The target is a CAP domain-containing protein from Paracoccaceae.

Target sequence: MTGKVQAWRYGATVSAGAARGHGQAPLRRGKVAGARRRADSMRWAILAIFMTLGAAASHACPAPPQIELEIHLAAVNAERRKAGRRALTLAPELSAVAQAHACDMARRGYFSHTSPDGRGMMDRARRAGITGYCAMGENIAKGQADIPSVMGSWMRSPGHRRNILDGDYTAAGFGRGPGAHWVQVFAAGC

Starting minibinder sequence: EEEELSEEELKEKAKELFEEYKSSSSSSSSSLEPLEDEPYGYPASDKRMVFFLYVEDEKDGDEWTVAFVLDKSGNLKAAQKFKQ

Backbone model:
Amino acid sequence: MTGKVQAWRYGATVSAGAARGHGQAPLRRGKVAGARRRADSMRWAILAIFMTLGAAASHACPAPPQIELEIHLAAVNAERRKAGRRALTLAPELSAVAQAHACDMARRGYFSHTSPDGRGMMDRARRAGITGYCAMGENIAKGQADIPSVMGSWMRSPGHRRNILDGDYTAAGFGRGPGAHWVQVFAAGC
Amino acid sequence: EEEELSEEELKEKAKELFEEYKSSSSSSSSSLEPLEDEPYGYPASDKRMVFFLYVEDEKDGDEWTVAFVLDKSGNLKAAQKFKQ
């Protein structure tokens, strides 16, 4: 078992208070004609959805679409290029860990790098069977409506910016859960 | 299936997309000027490349990054503008 030396770099957090200023746009985008047309079908479909999706909806925390992960990586790599850093690659296993943490924070109602059971990112990565990385970092945020907003908040924060720009990292993964819980995981190859 | 384009061909596609954006958009987008001659490109996944440009809005001096996600055939899959 080789290559599992992990030099941990602690990430910083962006509080829910910061999210108020950043999250205001999405409510306006979602209310237009599409909602009206679906409202008539929705009365019928809402009853069916409750009958068929009720339990799944109570536990649902779908991963972002692949294209959203690619746009998130684009924002990160633009900042890294500007700072003279190599571009990161998107790692599906890191996105899975990031998503699981975003979902757990939303489901259990906490906001921290450490889960209520005392587990940090390293424990979560190990339990997910992730190997081949020697260092990892994590950024979290809550309440920002979109990638430009959450990236702006992280880049204005010295601790978060340090993780995004760390020259040792080679890969990243991203998650987004209910309540606008955002997670970035960065990792360095050995 | 579709013919794969080289990274240089995809970069030329990204330059064309930026010029289309400038020529067909509001006056605010028509004042965006590249700060570098060439888009920066990298693989987003096995199937897609990202290209981006640093640009300046000449009206107010605000700097932006404009990103395009292209598949290997040169089809635009997503675009996003980020304030610097």
């Amino acid at each position: 078992m080789t290559g599992k030396v992990q030099a941990w770099r602690y990430g910083a957090t962006v509080s829910a208070g910061a999210a108020r200023g950043h999250g205001q746009a999405p409510l306006r985008r979602g209310k237009v004609a599409g909602a009206r047309r679906r409202a008539d079908s929705m009365r019928w479909a809402i009853l069916a959805i409750f009958m068929t999706l009720g339990a799944a909806a109570s536990h649902a925390c779908p991963a972002p679409p692949q294209i959203e992960l690619e746009i998130h990586l684009a924002a990160v790599n633009a900042e890294r290029r500007k700072a003279g850093r190599r571009a990161l690659t998107l790692a599906p296993e890191l996105s899975a860990v990031a998503q699981a943490h975003a979902c757990d924070m939303a489901r259990r109602g906490y906001f921290s790098h450490t889960s209520p059971d005392g587990r940090g990112m390293m424990d979560r990565a190990r339990r997910a069977g992730i190997t081949g990385y020697c260092a990892m970092g994590e950024n979290i945020a809550k309440g920002q409506a979109d990638i430009p907003s959450v990236m702006g908040s992280w880049m204005r924060s010295p601790g978060h910016r340090r993780n995004i720009l760390d020259g040792d990292y080679t890969a990243a993964g991203f998650g987004r859960g209910p309540g606008a819980h955002w997670v970035q995981v960065f990792a360095a190859g050995c | 299936e579709e013919e794969e384009l080289s990274e240089e061909e995809l970069k030329e596609k990204a330059k064309e997309l930026f010029e289309e954006y400038k020529s067909s958009s509001s006056s605010s987008s028509s004042s965006l000027e590249p700060l570098e001659d060439e888009p920066y490109g990298y693989p987003a996944s096995d199937k897609r490349m990202v290209f981006f440009l640093y640009v300046e809005d000449e009206k107010d001096g605000d700097e932006w990054t404009v990103a395009f996600v292209l598949d290997k055939s040169g089809n635009l899959k997503a675009a996003q503008k980020f304030k610097q």

Every structure and every verdict on binding here comes from computation rather than experiment.

We begin with Tyr42→Ala, on the binder's second strand. The tyrosine lies against the target's Leu73 and Asn77 and hydrogen-bonds to the backbone of its Ala74. By the model, this mutant is more likely to bind, and it becomes the working design. The binder now sits differently, with the alanine against the target's Ala74, Asn77 and Ala78. A lone methyl group probably lets the strand settle close to this alanine-rich helix.

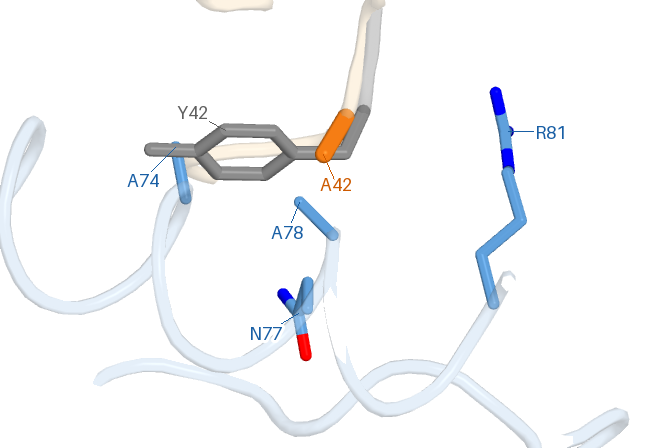
Tyr42→Ala, with the old side chain in gray, the new one in orange, and target residues Ala74, Asn77, Ala78 and Arg81 in blue. These views use one predicted model apiece and draw its polar contacts as dashes; a bond that most other predictions lack is treated as absent in the text.

Next come Tyr21→Asp, in the binder's first helix, and Ala44→Tyr, in a loop. Tyr21 has no lasting contact with the target, while Ala44 rests on the target's Glu70. The mutant is far less likely to bind, by the model, so we keep neither edit. No reliable complex is predicted. A ring at position 44 may crowd the interface, though the aspartate could also unsettle the binder's own helix.

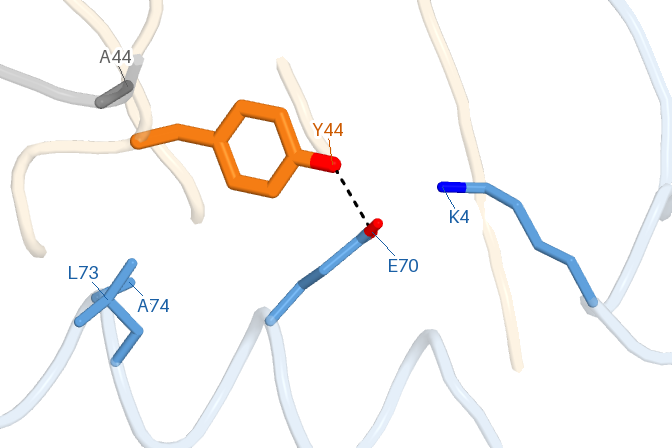
Ala44→Tyr, with the target's Lys4, Glu70, Leu73 and Ala74.

Now take Glu7→Asp with Phe82→Val. From the binder's first helix, Glu7 forms a salt bridge to the target's Arg81; from its fifth strand, Phe82 leans on the target's Asp146 and Pro148. The model makes binding much less likely, and the working design stands. There is no dependable placement to inspect, but both replacements are shorter, and either might fall short of its partners.

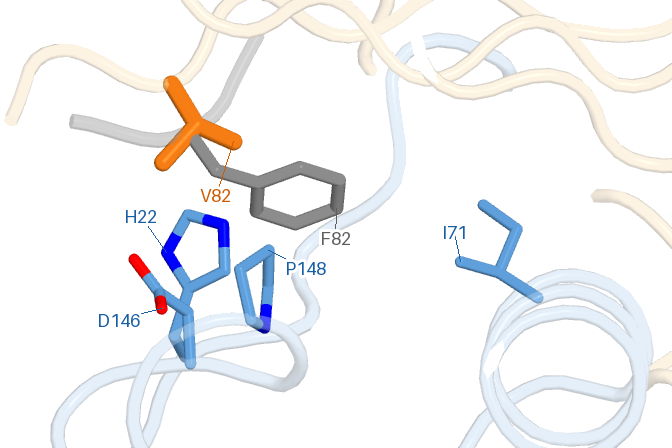
Phe82→Val, shown with target residues His22, Ile71, Asp146 and Pro148.

Arg48→Tyr, on the binder's third strand, replaces an arginine that makes a salt bridge with the target's Glu70. This mutant is predicted to be far less likely to bind and is set aside. The tyrosine still touches Glu70, but the binder shifts. Its Val69 meets the target's Ile67, and its Tyr40 leaves the target's Arg81 while gaining a hydrogen bond to the target backbone at Ala78. Those gains apparently cannot repay the loss of a good polar partner for the glutamate.

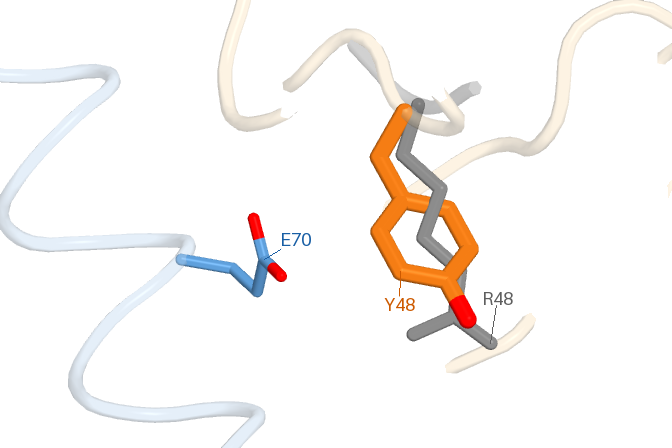
Arg48→Tyr beside the target's Glu70.

What about Tyr40→Gly together with Ala42→Tyr, both on the second strand? Tyr40 covers the target's Ala78, Arg81 and Lys82 and hydrogen-bonds to that lysine's backbone; Ala42 meets the target's Ala74, Asn77 and Ala78. Binding becomes far less likely in the model, and we drop the pair. In a shifted complex, the glycine holds no consistent contact, while Tyr42 touches the alanine's former partners plus Arg81. Losing one ring, restoring bulk at position 42 or loosening the strand with glycine could each be responsible.

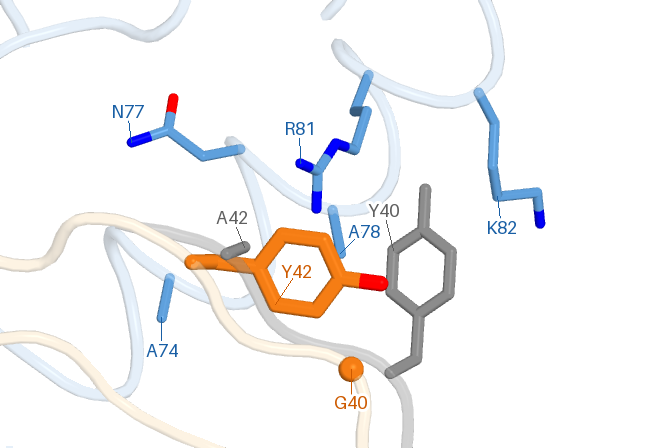
Tyr40→Gly and Ala42→Tyr, with the target's Ala74, Asn77, Ala78, Arg81 and Lys82.

On the fifth strand, we have Gln80→Lys and Phe82→Ile. The glutamine lies against the target's Ile71, and the phenylalanine against its Asp146 and Pro148. By the model, the mutant is much less likely to bind than the working design, which stays. Its position on the target is uncertain. A charge beside the greasy Ile71 may be costly, or isoleucine may be a poor substitute for a flat ring against proline.

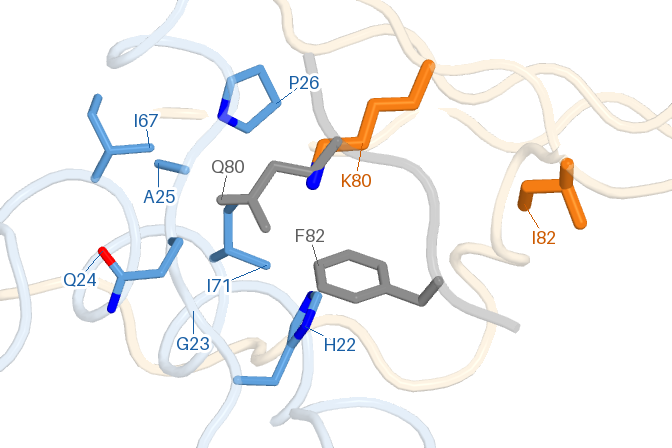
Gln80→Lys and Phe82→Ile, with target residues His22 through Pro26, Ile67 and Ile71.

The next mutant combines Arg48→Asn with Lys81→Ser. Arg48 has its salt bridge to the target's Glu70, while Lys81, on the binder's fifth strand, has no regular partner on the target. This one is more likely to bind, by the model, and both edits enter the working design. The binder shifts, with the asparagine hydrogen-bonding to Glu70 and the serine touching the target's Trp8. So a compact, neutral hydrogen-bond donor seems enough for the glutamate, although we cannot say which edit brings the gain.

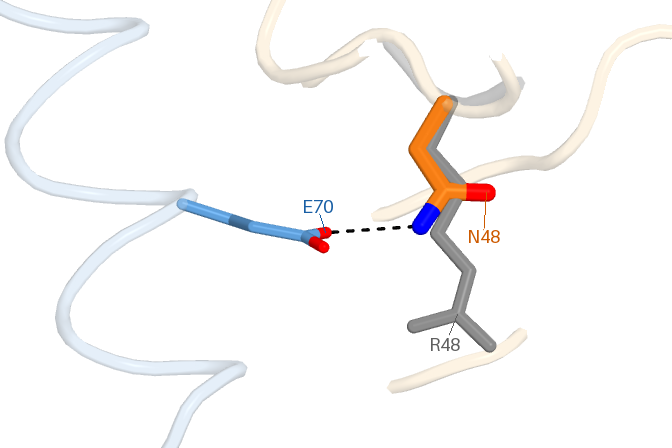
Arg48→Asn beside the target's Glu70.

Back on the second strand, consider Tyr40→Ile and Ala42→Ile. The tyrosine spans the target's Ala78, Arg81 and Lys82, with a hydrogen bond to the Lys82 backbone, and the alanine sits among the target's Ala74, Asn77 and Ala78. The model finds this mutant far less likely to bind, so it goes no further. No clear docking emerges. Isoleucine generally suits strands, but it may be too thick at position 42, and at 40 it cannot supply the tyrosine's hydrogen bond.

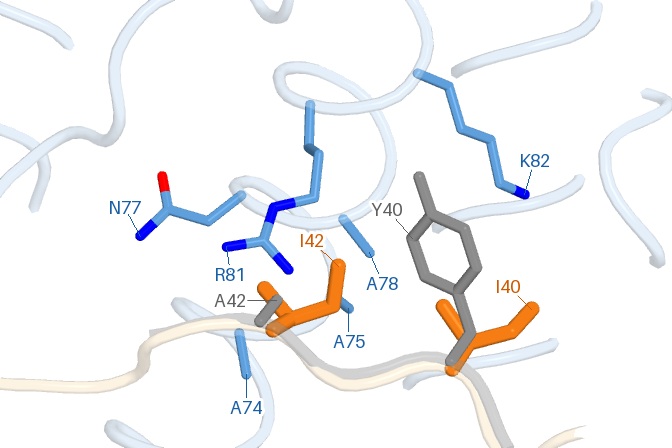
Tyr40→Ile and Ala42→Ile, with the target's Ala74, Ala75, Asn77, Ala78, Arg81 and Lys82.

Ala44→Leu changes only the binder's loop alanine that rests on the target's Glu70. Predicted binding is far less likely, and the alanine stays. The model cannot place this mutant reliably, but here the loss belongs to one edit. There is probably little room beside the glutamate, which would also fit the earlier tyrosine at this position.

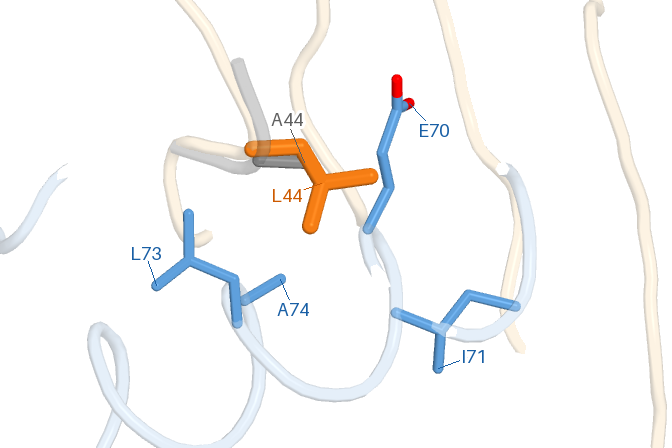
Ala44→Leu, with target residues Glu70, Ile71, Leu73 and Ala74.

Then we have Phe52→Leu, on the third strand, and Glu63→Ala, on the fourth. The phenylalanine lies over the target's Ala74 and Ala75; the glutamate makes no persistent contact. This pair leaves the binder much less likely to bind, by the model, and is discarded. Without a trustworthy complex, we can only suppose that leucine covers the two alanines less well than a broad ring, or that the glutamate matters within the binder.

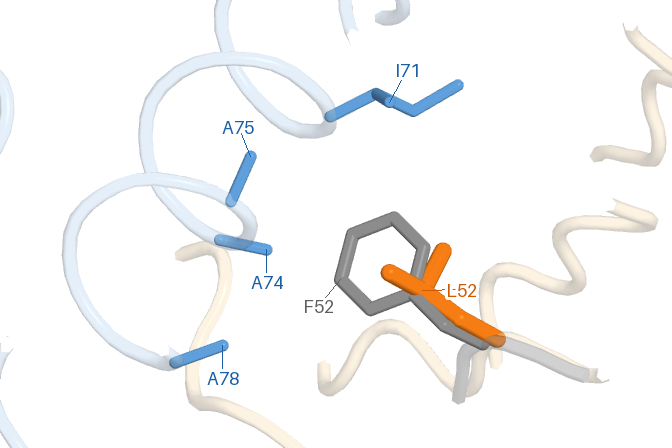
Phe52→Leu, with the target's Ile71, Ala74, Ala75 and Ala78.

Ala42→Met and Pro43→Ala alter neighbors on the second strand. Ala42 fits against the target's Ala74, Asn77 and Ala78, while Pro43 touches the target's Ala87 and hydrogen-bonds through its own backbone to Asn77. By the model, the result is far less likely to bind, and the working design is unchanged. No convincing arrangement is found. Methionine may overfill a tight spot, and removing proline may relax a backbone shape that favors the hydrogen bond.

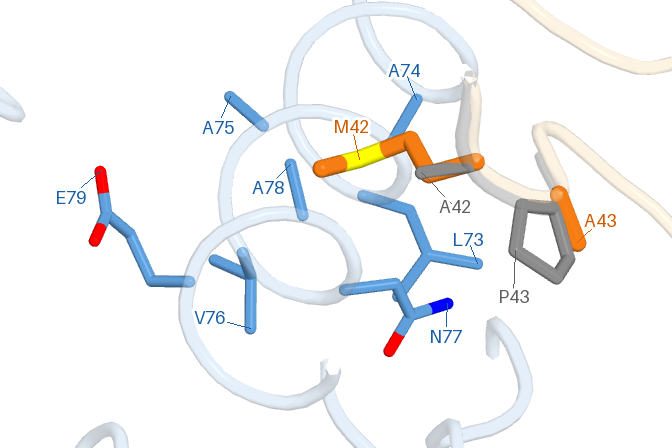
Ala42→Met and Pro43→Ala along target residues Leu73 through Glu79.

Another mutant pairs Tyr21→Phe with Phe52→Leu. In the current working design, Tyr21 reaches from the first helix to the target's Trp8, and Phe52 covers the target's Ala74 and Ala75. The mutant comes out much less likely to bind in the model, so neither edit is kept. Its contacts cannot be read with confidence. Two losses sharing Phe52→Leu cast suspicion on the leucine, though neither tests it alone.

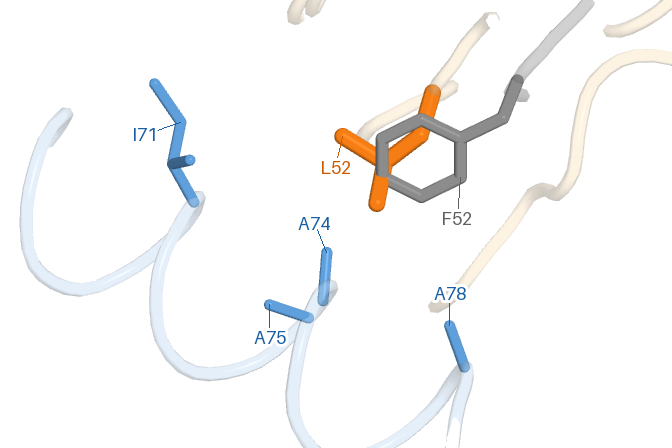
Phe52→Leu, shown with target residues Ile71, Ala74, Ala75 and Ala78.

Now consider Pro43→Trp with Phe52→Tyr. The proline contacts the target's Asn77 and Ala87, and the phenylalanine its Ala74 and Ala75. Binding is far less likely, by the model, and we stay with the working design. The binder adopts a different orientation, in which the tryptophan only grazes the target's Leu73 and the tyrosine keeps Ala74 but not Ala75. The bulky indole may displace the strand, or the added hydroxyl may sit poorly on a nonpolar patch.

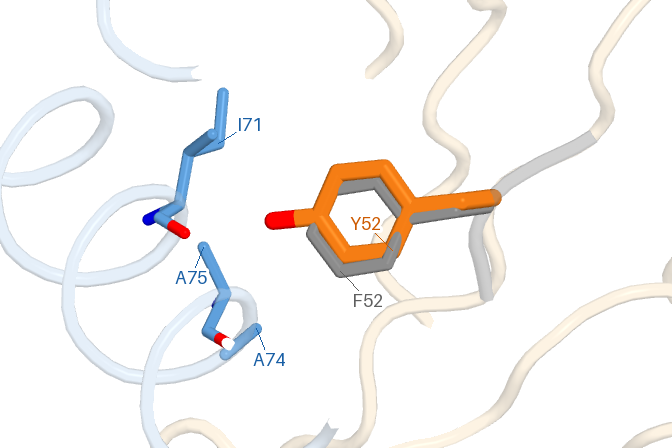
Phe52→Tyr, with the target's Ile71, Ala74 and Ala75.

Leu32→Phe, on the first strand, comes with Ala44→Arg in the loop. The leucine touches the target's Trp8, and the alanine its Glu70. The model judges this mutant far less likely to bind, and both edits are left behind. Arginine could in principle pair with the glutamate, but no credible complex appears. Crowding at position 44 would fit all three larger residues tried there, though the new phenylalanine may contribute.

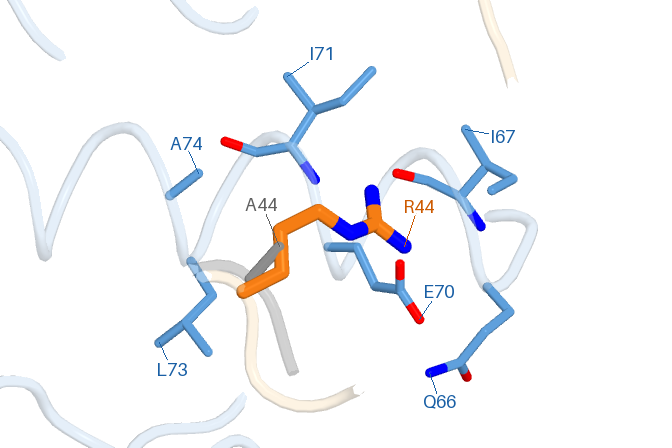
Ala44→Arg, with target residues Gln66, Ile67, Glu70, Ile71, Leu73 and Ala74.

We turn to Thr65→Ile, on the fourth strand, and Ala79→Val, on the fifth. The threonine sits against the target's Pro148, and the alanine just brushes its Gln6. By the model, this mutant is more likely to bind, and it becomes the working design. The binder shifts, with the isoleucine still on Pro148 and the valine making no sustained target contact. Isoleucine may be a better nonpolar partner for proline, and valine may steady its strand, but the contacts alone do not explain the gain.

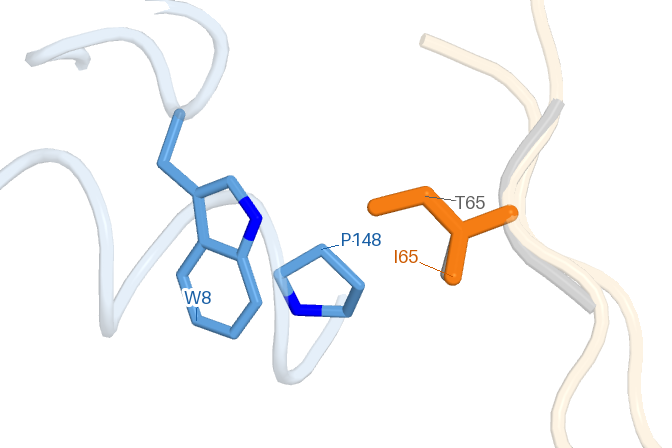
Thr65→Ile, with the target's Trp8 and Pro148.

That mutant is the best design overall, and is predicted to be far more likely to bind than the starting one. It carries Tyr42→Ala, Arg48→Asn, Thr65→Ile, Ala79→Val and Lys81→Ser.

Final sequence: EEEELSEEELKEKAKELFEEYKSSSSSSSSSLEPLEDEPYGAPASDKNMVFFLYVEDEKDGDEWIVAFVLDKSGNLKAVQSFKQ

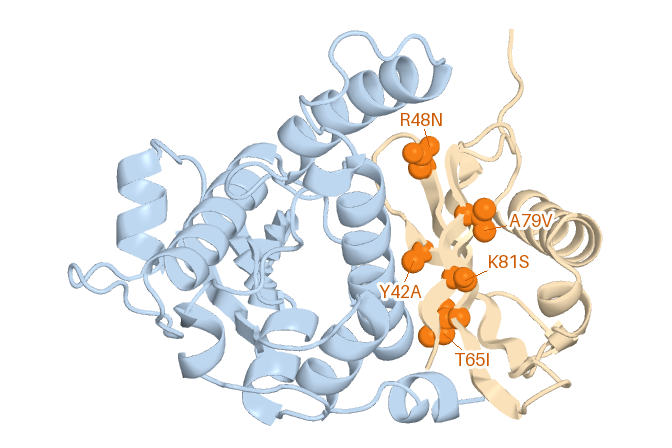
The whole final complex, with the target in pale blue, the binder in pale orange and the side chains that differ from the start as orange spheres.

So what does this target want? The predictions favor a sheet lying close along its helical stretch from Ile67 to Arg81, with small side chains at binder positions 42 and 44. Single edits support alanine at both, the first facing the target's Ala74, Asn77 and Ala78, and the second its Glu70.

Beside these, they favor a largely nonpolar surface. The binder's Val50, Phe52, Val69, Ala78 and Gln80 together cover the target's Ile67, Ile71, Ala74 and Ala75. The binder's Tyr40 rests on the target's Ala78, and its Ile65 and Phe82 meet the target's Pro148. Polar partners complete the interface: the binder's Asn48 for the target's Glu70, its Pro43 backbone for the target's Asn77, and its Glu7 side chain and Gly41 backbone for the target's Arg81.

The predictions argue against bulk at binder positions 42 and 44, and against tyrosine at 48. More tentatively, because those edits came in pairs, they favor keeping the binder's Pro43 and leaving the aromatic side chains of its Tyr40, Phe52 and Phe82 as they are.